Q: The target is Peptidase M15 from Selenomonadaceae: MGSRYFSDYELECHGDGCCNGGVDKINPILLQKLDQLREMVGGALELSCAYRCPVHNEEVGGVPNSQHVLGNGADVQTPNYRWCSTPEELAWYCEKVGFDAIGIYDWGCHVDVRDNGESPNYYRW

The starting binder is a nanobody, numbered sequentially along its chain: EVQLVESGGGLVQAGGSLRLFCAASGFTVSDYDMAWLRQAPGKRREWVALIDTNGGTLYADSVKDRFTISRDNAKNTVSLQMNSLKPEDTAIYFCARADGDLLKLWGQGTQVTVSS

A: All structures and outcomes here are model predictions, so experiments might show different effects on binding.

Q: What does asparagine in place of the binder's Asp101, in CDR3, do?

A: It is predicted to be damaging. Asp101 forms a salt bridge with the target's Arg52 and hydrogen bonds with Ser66 and the Val63 backbone. Asparagine is similar in size but neutral, and the binder can no longer be placed reliably, suggesting that the charge matters.

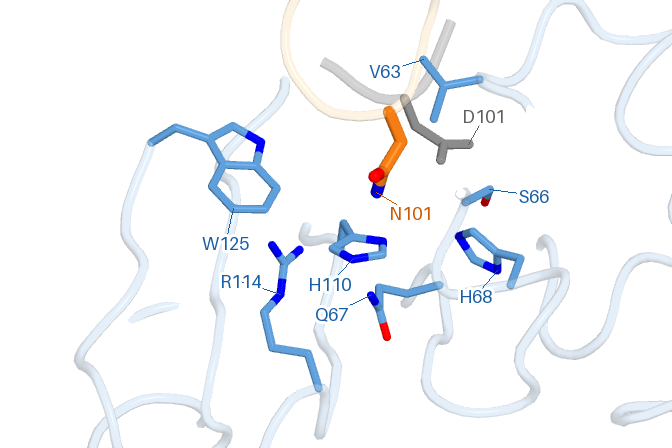
Asparagine in place of Asp101, with the old side chain gray, the new one orange, and target residues including Val63, Ser66 and Arg114 blue. Here and below, any dashes link polar atoms that lie close in one sampled model; the discussion ignores those that don't recur across predictions.

Q: And methionine in place of Leu50, in CDR2?

A: The prediction is essentially unchanged. Leucine rests against the target's Pro64, and methionine, also nonpolar, touches Val63 as well without apparent benefit. The parent sequence stays.

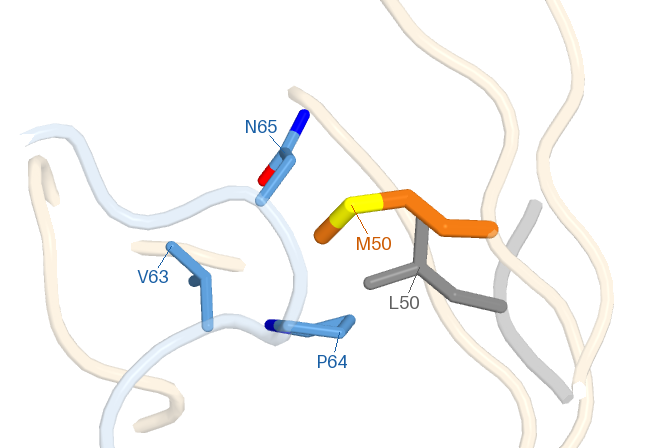
Methionine in place of Leu50, with the target's Val63, Pro64 and Asn65.

Q: What about glutamate in place of Asp101?

A: This design is expected to be a stronger binder and becomes the parent sequence. Glutamate keeps the hydrogen bonds to the target's Val63 and Ser66, adds one to the Gln67 backbone, and lies against Ser66, His68 and His110. Its salt bridge is with Arg114 instead of Arg52. The longer reach probably outweighs a new proximity to negatively charged Asp112.

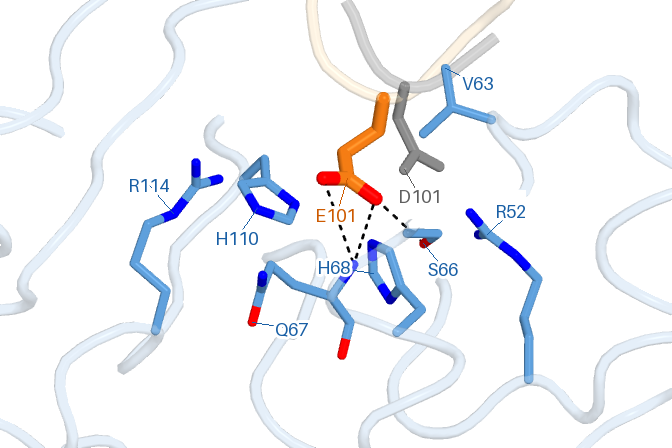
Glutamate in place of Asp101, with the target's Arg52, Ser66, His68, His110 and Arg114.

Q: How does histidine in place of Gly100, in CDR3, fare?

A: It comes out ahead in the prediction and is carried forward. Glycine only grazes the target's Val63, Tyr105 and Trp125, whereas histidine sets its ring against Trp125. The binder's Glu101 also switches its salt bridge from Arg114 to Arg52, so either change could contribute.

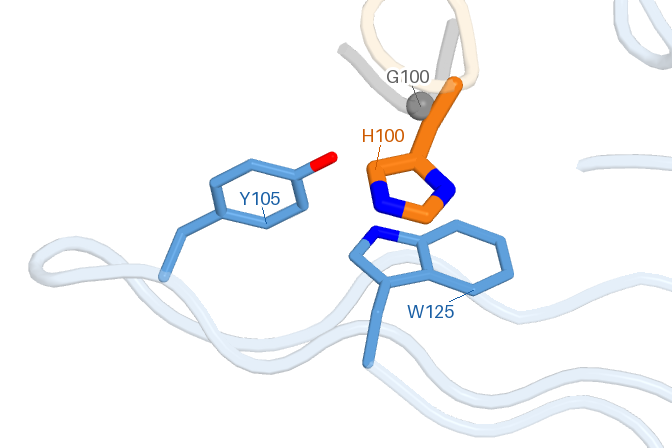
Histidine in place of Gly100, with the target's Tyr105 and Trp125.

Q: Methionine in place of Leu103, also in CDR3?

A: The edit is predicted to be tolerated, but is not kept. Both nonpolar residues touch the target's Val63 and form a backbone hydrogen bond with Gly61. The binder's Leu58 loses contact with the target's Asn65 at no evident cost.

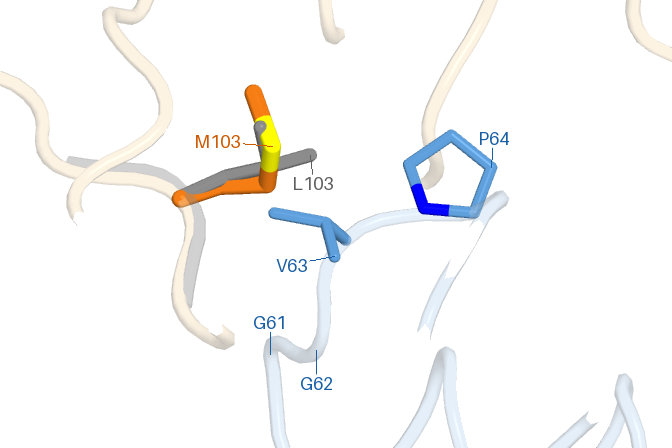
Methionine in place of Leu103, with the target's Gly61 through Pro64.

Q: What happens with tyrosine in place of Glu101?

A: The design is far inferior by the score, and no dependable binding arrangement emerges. A bulky neutral ring cannot reproduce glutamate's salt bridge with the target's Arg52, and may fit poorly beside His68 and His110.

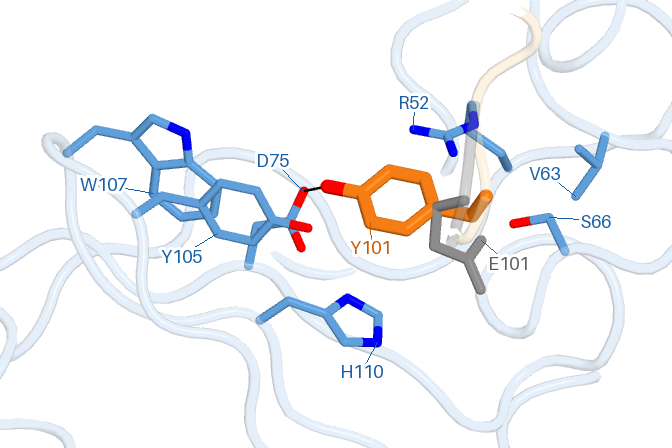
Tyrosine in place of Glu101, with the target's Arg52, Ser66 and His110.

Q: And tyrosine in place of Leu50?

A: This is predicted to be advantageous, and it joins Glu101 and His100 in the parent sequence. Where leucine meets only the target's Pro64, tyrosine spans Val63, Pro64 and Asn65 and hydrogen bonds to Asn65. A broad ring with a polar tip seems to suit this loop, even though the binder's Asp33 and Leu58 lose their contacts with Asn65.

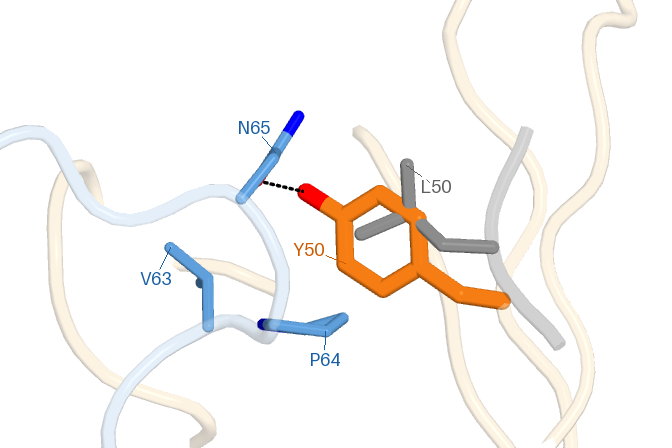
Tyrosine in place of Leu50, with the target's Val63, Pro64 and Asn65.

Q: What does serine in place of Tyr50 give?

A: A much weaker binder is expected, with its position on the target left uncertain. Serine retains a hydroxyl but is probably too short to cover the target's Val63 through Asn65 as tyrosine does.

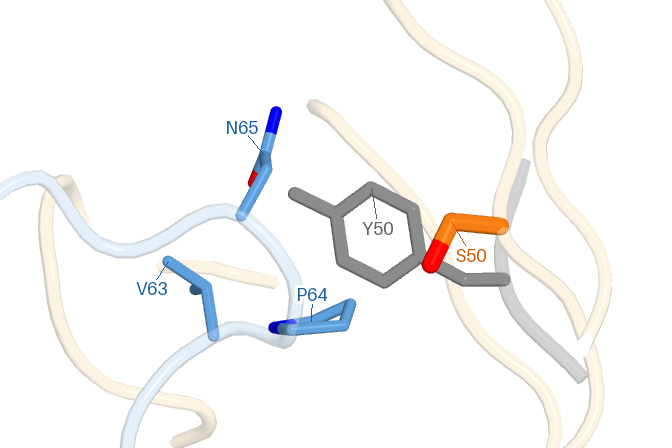
Serine in place of Tyr50, with the target's Val63, Pro64 and Asn65.

Q: How about phenylalanine in place of Ala98, in CDR3?

A: It falls far behind in the prediction. Alanine just brushes the target's Val63, while phenylalanine presses against Gly62 and Val63, and the binder's Leu58 and Leu103 gain contacts too. However, the binder's Glu101 loses its hydrogen bond to Gln67 and its close fit with Ser66, and framework Arg44 fits less closely against the target's Glu59. The added bulk may displace more valuable interactions.

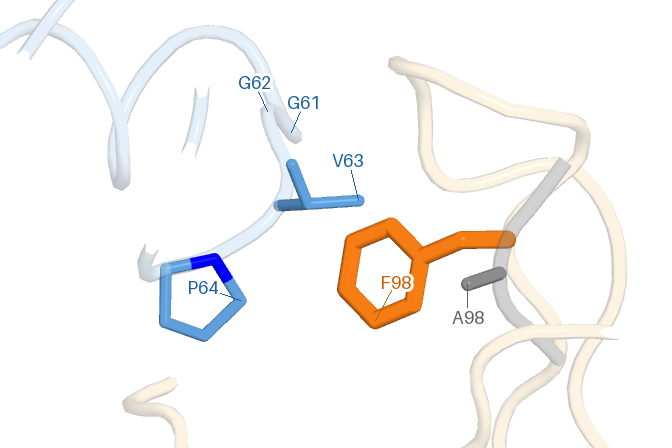
Phenylalanine in place of Ala98, with the target's Gly61 through Pro64.

Q: Valine in place of His100?

A: The edit is predicted to be very damaging. Valine still touches the target's Trp125, and the binder's Leu58 regains Asn65, but Glu101 loses its contacts with the target's Gln67, His68 and His110. Histidine may therefore matter partly for how it positions its neighbor.

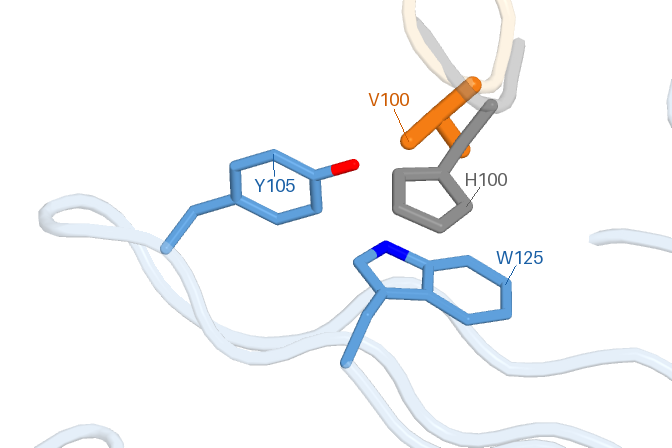
Valine in place of His100, with the target's Tyr105 and Trp125.

Q: What is the effect of glutamine in place of Tyr50?

A: By the score, it is greatly inferior. Glutamine keeps a hydrogen bond to the target's Asn65 but lies against only Pro64. The binder's Trp47 also loosens against Glu58, and Glu101 loses its salt bridge to Arg52. The hydrogen bond seems insufficient without a large nonpolar surface.

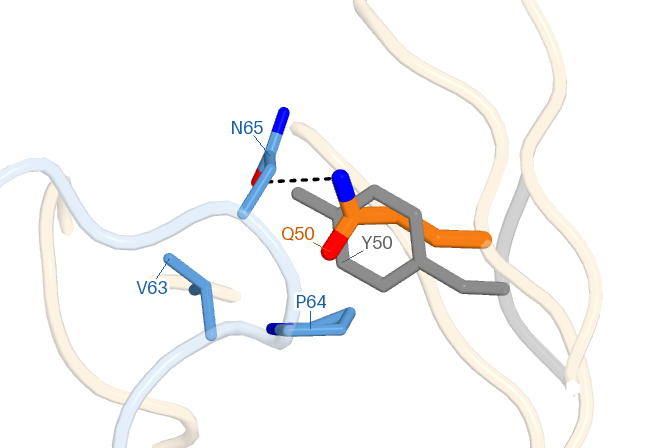
Glutamine in place of Tyr50, with the target's Val63, Pro64 and Asn65.

Q: And arginine in place of Glu101?

A: This design is expected to be a far weaker binder, and the model finds no convincing placement for it. Reversing the charge removes the basis for glutamate's salt bridge and would probably bring repulsion from the target's Arg52 and Arg114.

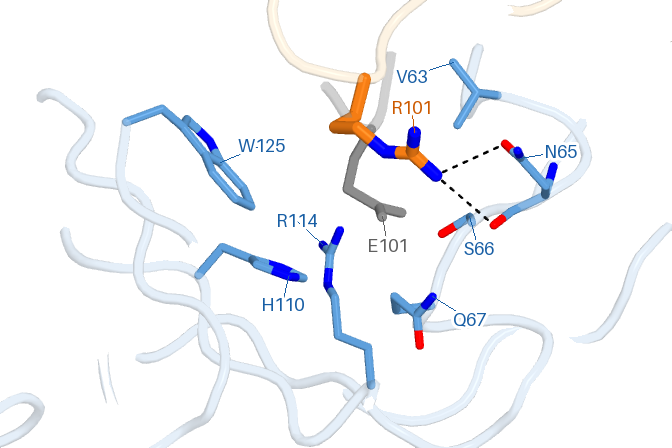
Arginine in place of Glu101, with the target's Ser66, His110 and Arg114.

Q: What about proline in place of Leu103?

A: Proline comes out far behind in the prediction, with no trustworthy complex. Leucine lies along the target's Gly62 and Val63 and hydrogen bonds through its backbone to Gly61. Proline lacks a backbone NH and restricts the loop's shape, either of which could disrupt that pairing.

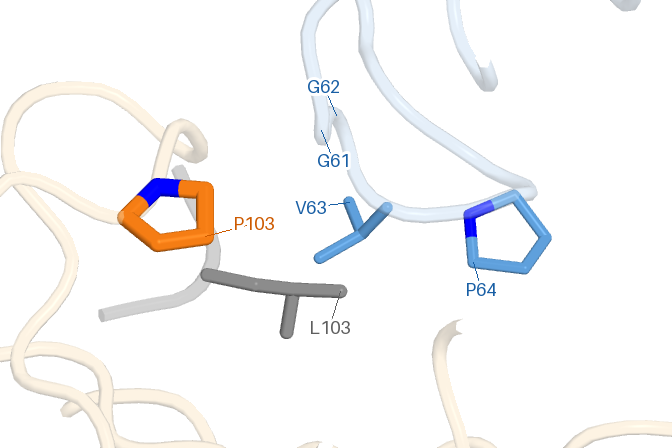
Proline in place of Leu103, with the target's Gly61 through Pro64.

Q: How does arginine in place of Leu102, in CDR3, compare?

A: It is about level by the score, so leucine stays. Leucine makes only glancing contact with the target's Val60 through Val63. Arginine adds a hydrogen bond to the Val60 backbone but puts positive charge near Arg52, and the two effects may cancel.

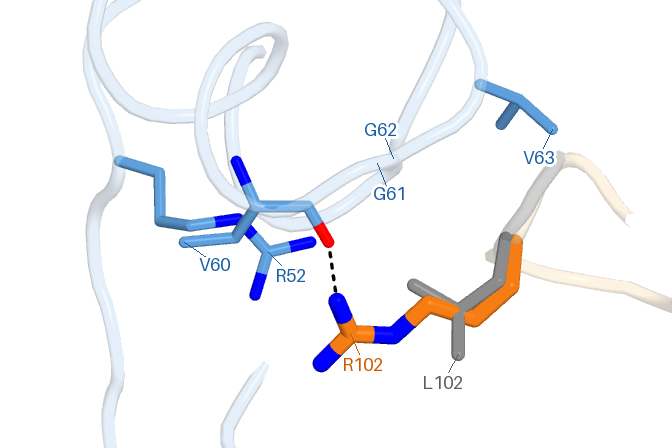
Arginine in place of Leu102, with the target's Arg52 and Val60 through Val63.

Q: Glutamine in place of Leu103?

A: This is predicted to be highly damaging. Glutamine preserves leucine's contacts with the target's Gly61, Gly62 and Val63 and adds a hydrogen bond to the Gly62 backbone, so the contacts alone do not explain it. Since methionine is tolerated, the cost may lie in shielding a polar amide from water beside Val63.

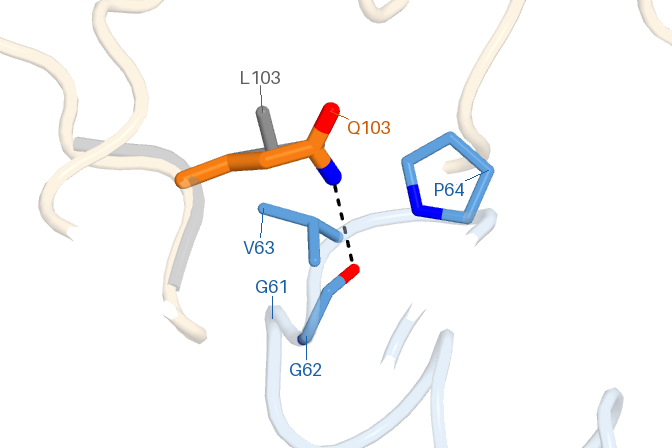
Glutamine in place of Leu103, with the target's Gly61 through Pro64.

Q: What does glycine in place of His100 do?

A: Restoring the starting residue is expected to give a much weaker binder. The close contact with the target's Trp125 fades to a graze, and the binder's Glu101 loses its salt bridge with Arg52, mirroring the gains that came with histidine.

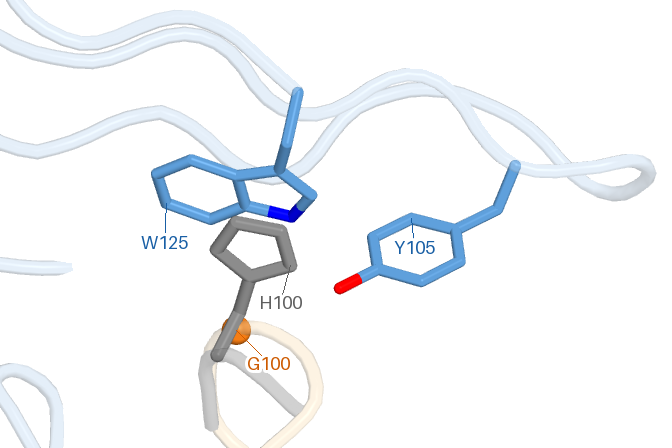
Glycine in place of His100, with the target's Tyr105 and Trp125.

Q: And lysine in place of His100?

A: Lysine trails far behind in the prediction. It still reaches the target's Trp125, but the binder's Glu101 loses both the Arg52 salt bridge and its contact with His68. As with valine, touching Trp125 appears insufficient when Glu101 is disturbed.

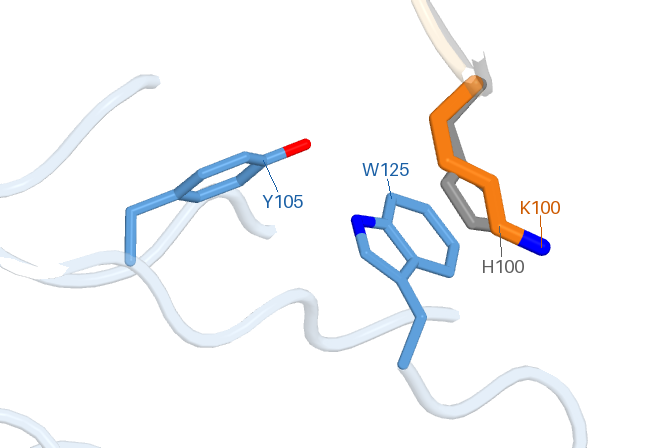
Lysine in place of His100, with the target's Tyr105 and Trp125.

Q: Which design is best overall?

A: The one carrying Tyr50, His100 and Glu101, which is expected to be a far stronger binder than the start and has a confidently modelled interface: EVQLVESGGGLVQAGGSLRLFCAASGFTVSDYDMAWLRQAPGKRREWVAYIDTNGGTLYADSVKDRFTISRDNAKNTVSLQMNSLKPEDTAIYFCARADHELLKLWGQGTQVTVSS

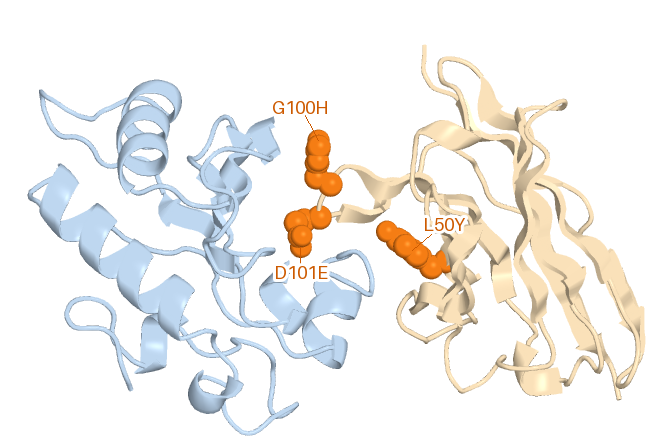
The final complex, with the target pale blue, the binder pale orange and the side chains that differ from the start as orange spheres.

Q: What does this target want from a binder?

A: The predictions favor a negative charge at binder position 101, preferably glutamate, reaching the target's Arg52, Ser66, Gln67, His68 and His110. Beside it they favor histidine at 100, against Trp125. Along the target's loop from Gly61 to Asn65, they favor tyrosine at 50 and a nonpolar leucine or methionine at 103 that keeps the backbone hydrogen bond to Gly61. Framework Arg44 and Trp47 meet the target's Glu59 and Glu58, though neither is varied here, and position 102 accepts leucine or arginine.

The predictions disfavor neutral or positive residues at 101, glycine, valine or lysine at 100, serine or glutamine at 50, proline or glutamine at 103, and a bulky ring at 98. New contacts appear to be a poor trade when they loosen those of Glu101.